Mutating a nanobody against an ArsR/SmtB family transcription factor

The surface covered by this nanobody was a patch of helices and loops, rich in polar and charged side chains, on an ArsR/SmtB family transcription factor from Oceanospirillales. All structures and outcomes here were computed, with predicted interfaces deciding each comparison in place of experiments.

Target sequence: MTENQLQSDTPTFGTEAARLFRCLGDSTRLSLMLLIQEQGELCVCELTEALQLSQPKISRHLAQLRQCGLVEDRRQGQWVFYRLPDSLPGWMGRVLAATAAGQARMIEPAIQRLEVMQNRPERCC

Starting nanobody: QVQLVESGGGSVQAGGSLRLSCAASGSTSIIKTYGWFRQAPGKEREGVAALLVLTGATYYANSVKGRFTVSLDNAKNTVYLQMNSLKPEDTALYYCAASKDYGLRRFLKGNVNYWGQGTQVTVSA

Residues are numbered sequentially along each chain, not by an antibody scheme. Initially, the binder's CDR2 loop lay against target Gln37, Leu84, Asp86, Gly93 and Ala97, while CDR3 reached Glu38, Gly40, Glu108, Ile111 and Glu115. Each candidate was made from and compared with the best design so far, called the reference. Mutated positions always belong to the binder.

1. The first candidate combined T58P/D101S/Y102M. Thr58 had no steady target contact, Asp101 grazed target Cys125, and Tyr102 rested on target Gly40. Predicted affinity increased greatly, and this became the reference. Met102 still met Gly40, while Pro58 and Ser101 made no lasting contact. Binder Lys32 gained a salt bridge to target Asp86, and binder Leu52 left target Gln37. No single mutation could be credited.

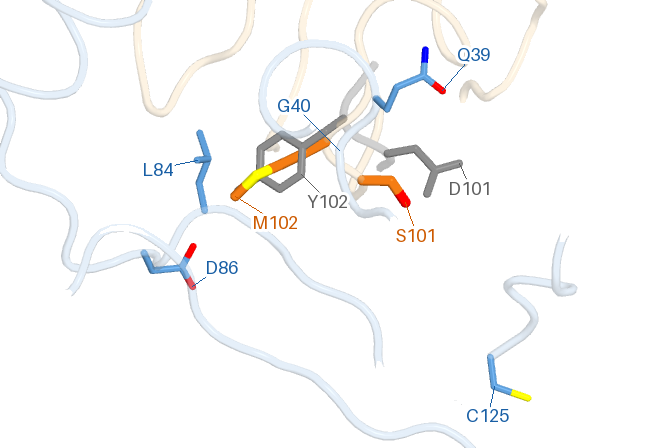
Y102M and D101S near target Gln39, Gly40, Leu84, Asp86 and Cys125, with old side chains gray, new ones orange and target residues blue. Throughout, dashed lines are the polar contacts of just the one model drawn; only those that persist from model to model count as bonds in the text.

2. L104A shortened a CDR3 residue whose backbone hydrogen-bonded to that of target Glu38. The candidate was expected to be a stronger binder and was kept. Alanine preserved the bond, which needs no particular side chain. Binder Leu52 and Met102 now lay against target Gln37, and Met102 also reached Leu84, so removing bulk may have let the loops settle closer.

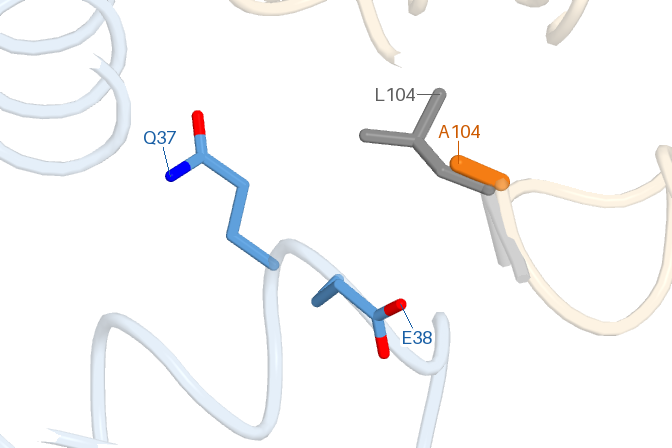
L104A beside target Gln37 and Glu38.

3. M102R replaced the methionine touching target Gln37, Gly40 and Leu84. Predicted affinity rose, making this the reference. Arginine formed a salt bridge with target Asp86 and a hydrogen bond to the Leu84 backbone. These probably outweighed its proximity to the target's positive Arg83 and the loss of binder Lys32's bridge to Asp86.

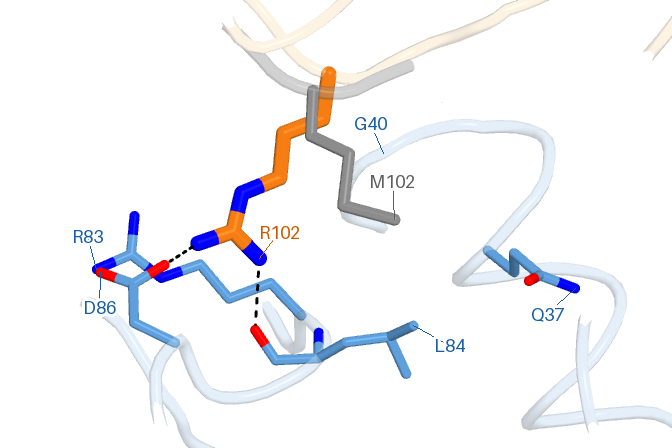
M102R among target Gln37, Gly40, Arg83, Leu84 and Asp86.

4. S101D restored aspartate where serine, in the current reference, hydrogen-bonded to the backbone of target Cys125. Predicted affinity was essentially unchanged, and serine stayed. Aspartate found no steady partner, suggesting that this bond to the target's last residue contributed little.

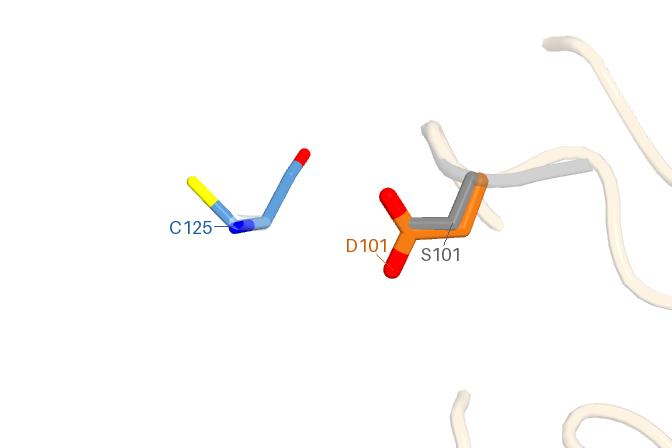
S101D near target Cys125.

5. L52Y/Y59F/G103L altered both loops. Leu52 had contacted target Gln37, Tyr59 had leaned on Glu38, and Gly103 had brushed Glu38, Gln39 and Gly40. Predicted affinity decreased, and all three mutations were dropped. Tyr52 and Phe59 kept the same partners, and Leu103 reached target Gly40 and Arg123, but binder Ala104 lost its backbone bond to Glu38. Added bulk may have displaced CDR3, though the responsible mutation was not isolated.

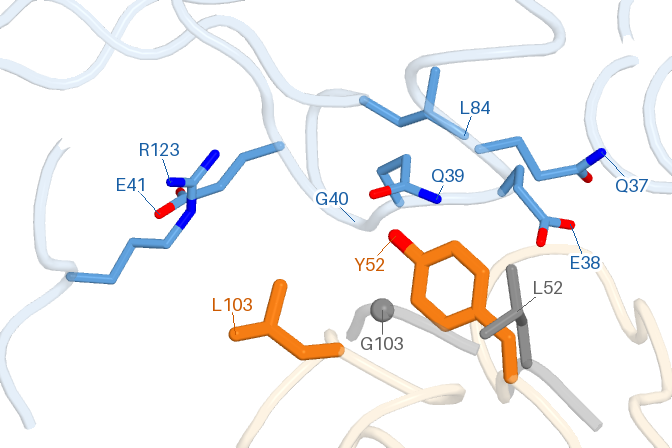
G103L and L52Y with target Gln37, Glu38, Gln39, Gly40, Glu41, Leu84 and Arg123.

6. L52V trimmed the leucine resting on target Gln37. A weaker binder was predicted, so leucine remained. Valine scarcely reached Gln37, probably because it is a carbon shorter.

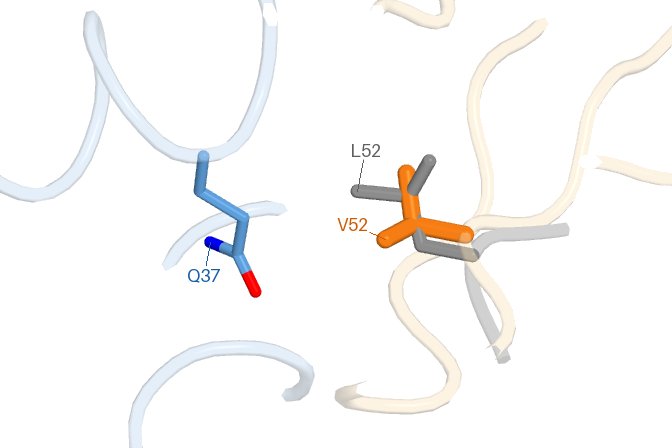
L52V beside target Gln37.

7. R102Y returned tyrosine to the position where arginine bonded to target Asp86 and the Leu84 backbone. Predicted affinity fell sharply, and the reference stood. Tyrosine merely lay against target Gly40, and binder Ala57 lost contact with Gln37. Losing arginine's polar interactions was the likely main cost.

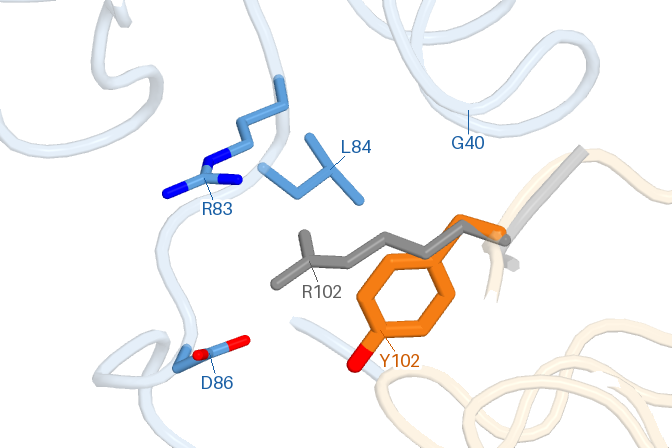
R102Y with target Gly40, Arg83, Leu84 and Asp86.

8. Y59V removed the aromatic ring lying against target Glu38. This candidate was expected to be a much weaker binder and was set aside. Valine still touched Glu38, but binder Leu52 lost target Gln37, and binder Arg105 lost its packing against Ile111 and Glu115, despite regaining a backbone bond to Glu38. The larger tyrosine may have supported the fit of both loops.

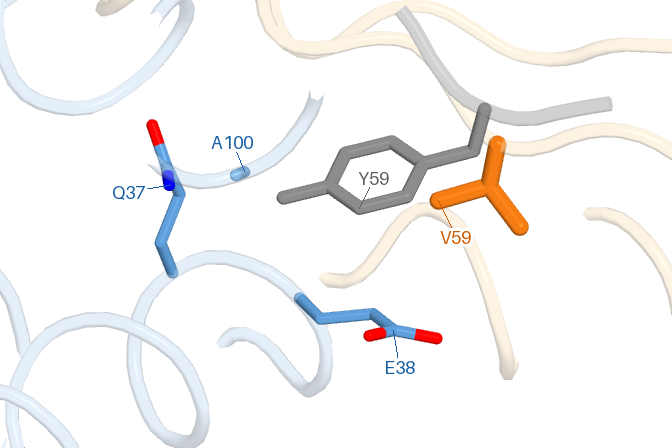
Y59V near target Gln37, Glu38 and Ala100.

9. S101V put a nonpolar side chain in place of the serine bonded to the backbone of target Cys125. Predicted affinity held about level, and the reference was retained. Like aspartate, valine made no persistent contact, again suggesting that the bond was dispensable.

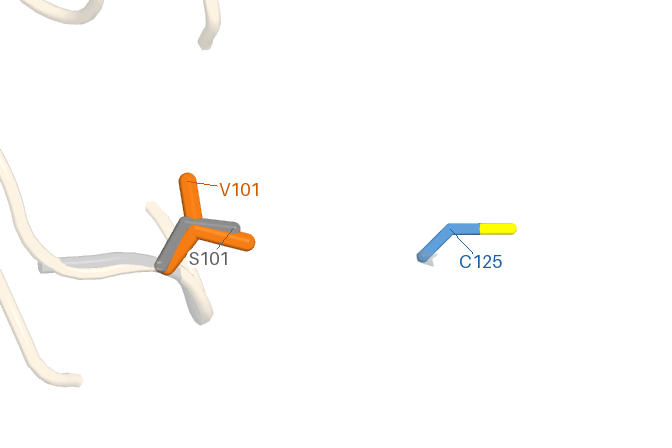
S101V near target Cys125.

10. G56V added a side chain to a CDR2 glycine that only skimmed target Ala97. There was no appreciable change in predicted affinity, so glycine stayed. Valine was equally marginal against Ala97, apparently sitting at the rim of the site. A new hydrogen bond from binder Tyr59 to target Gln37 brought no evident gain.

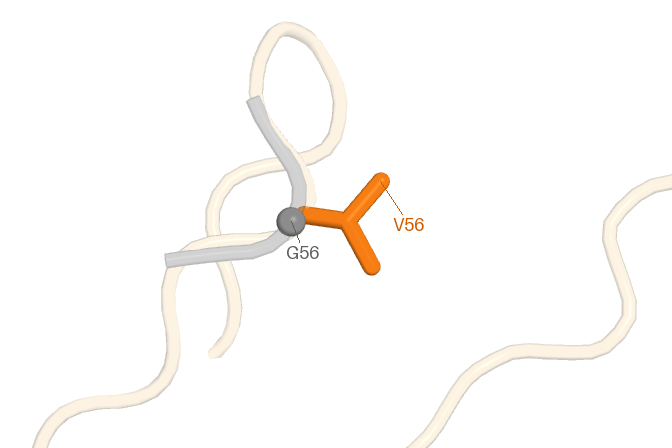
G56V, with no target residue close enough to be drawn.

11. S99A removed a CDR3 hydroxyl from a residue without steady target contact. The candidate was expected to bind about as well as the reference and was not adopted. Alanine also stayed clear of the target. Binder Arg102 was no longer close to target Arg83, but any relief of repulsion brought no clear benefit.

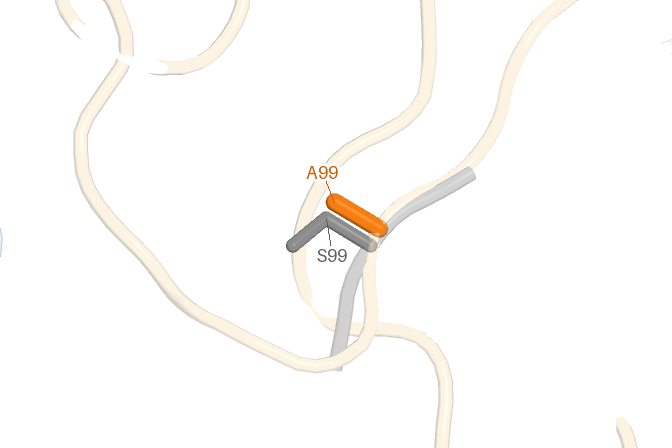
S99A, with no target residue near enough to appear.

12. P58T restored the original threonine where proline lightly touched target Ala97. Predicted affinity increased, and the candidate became the reference. Threonine had no steady contact, while binder Arg105 regained its backbone bond to target Glu38 and lost contact with Ile111. Releasing proline's backbone constraint may have helped, but the contacts gave no direct explanation.

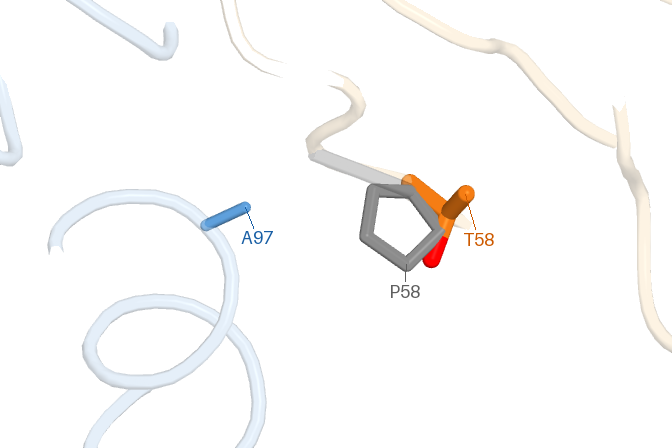
P58T near target Ala97.

13. R102Y was tried again, now with Thr58 present. Arginine had lain against target Gly40 and Arg83 while bonding to Asp86 and the Leu84 backbone. Predicted affinity fell, and arginine was retained. This time tyrosine hydrogen-bonded to Asp86 as well as touching Gly40, but its neutral hydroxyl apparently could not replace the salt bridge and backbone bond together.

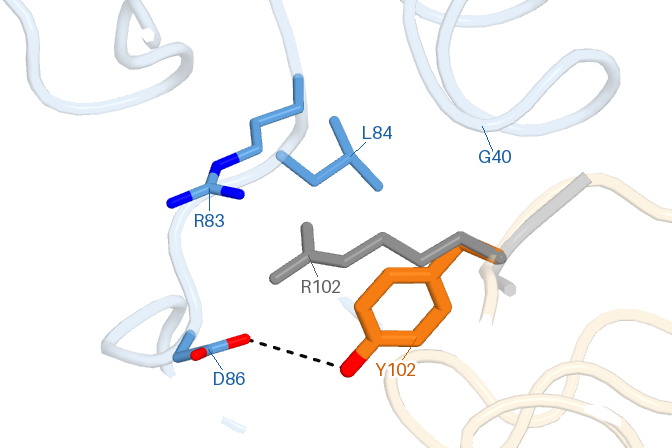
R102Y in the Thr58 background, with target Gly40, Arg83, Leu84 and Asp86.

14. L54V shortened the CDR2 leucine spanning target Leu84 and Asp86. The candidate was expected to be a weaker binder and was discarded. Valine kept only the Leu84 contact, suggesting that leucine's reach mattered. Gains elsewhere, including a salt bridge from binder Lys32 to Asp86, did not compensate.

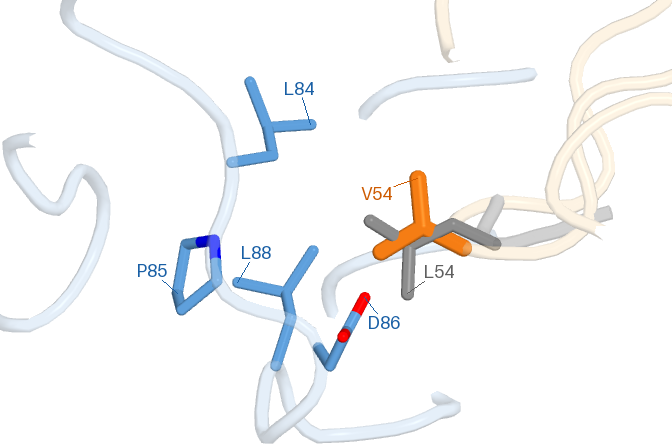
L54V against target Leu84, Pro85, Asp86 and Leu88.

15. R105Y replaced an arginine that formed salt bridges with target Glu38 and Glu115 and a backbone bond with Glu38. Predicted affinity remained much the same, leaving the reference in place. Tyrosine kept the backbone bond and lay against target Gln39 and Glu115, while binder Lys32 bridged to Asp86. These contacts may have offset the lost charge pairs.

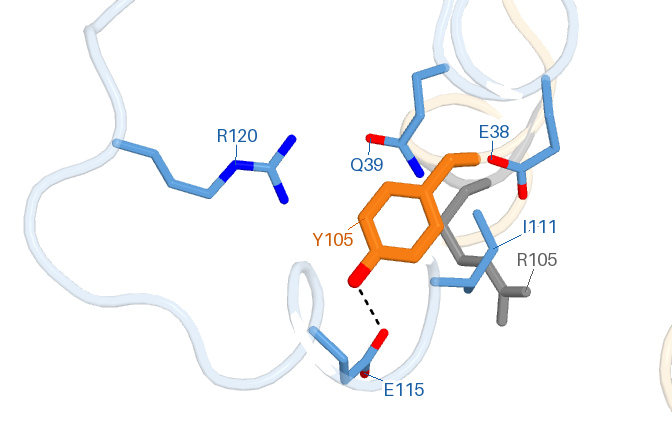
R105Y among target Glu38, Gln39, Ile111, Glu115 and Arg120.

16. L52T introduced a small polar residue where leucine pressed against target Gln37. Predicted affinity decreased, and leucine was kept. Threonine, like the similarly shaped valine, hardly touched Gln37, pointing again to insufficient reach.

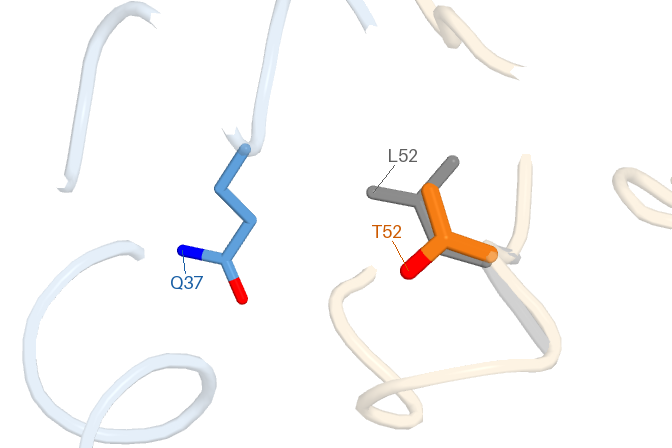
L52T beside target Gln37.

The best design was candidate 12, which differed from the start by D101S/Y102R/L104A. It had a confidently modelled interface and was expected to be a much stronger binder than the starting nanobody.

Final sequence: QVQLVESGGGSVQAGGSLRLSCAASGSTSIIKTYGWFRQAPGKEREGVAALLVLTGATYYANSVKGRFTVSLDNAKNTVYLQMNSLKPEDTALYYCAASKSRGARRFLKGNVNYWGQGTQVTVSA

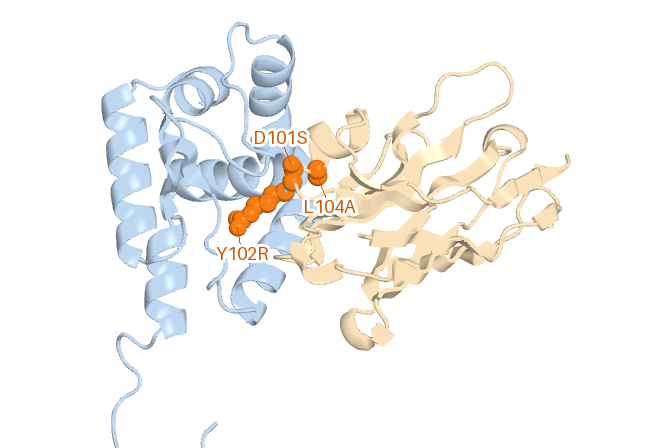
The whole final complex, with the target pale blue, the binder pale orange and side chains that differ from the start shown as orange spheres.

Against this target, the predictions favored arginine at binder position 102, able to pair with target Asp86 and bond to the Leu84 backbone. In CDR2 they favored side chains with enough reach: Leu52 against target Gln37, Leu54 across Leu84 and Asp86, and Tyr59 against Glu38. In CDR3, alanine was preferred to leucine at 104, where the backbone bonded to Glu38. Binder Thr55, Ala57, Arg106 and Lys109 also contacted the target, but their contributions were untested.

Binder positions 56, 99 and 101 tolerated the substitutions tried, and 105 accepted tyrosine as well as arginine. The predictions argued against short, branched residues at 52, 54 and 59, proline at 58, tyrosine or methionine in place of Arg102, and the combination L52Y/Y59F/G103L.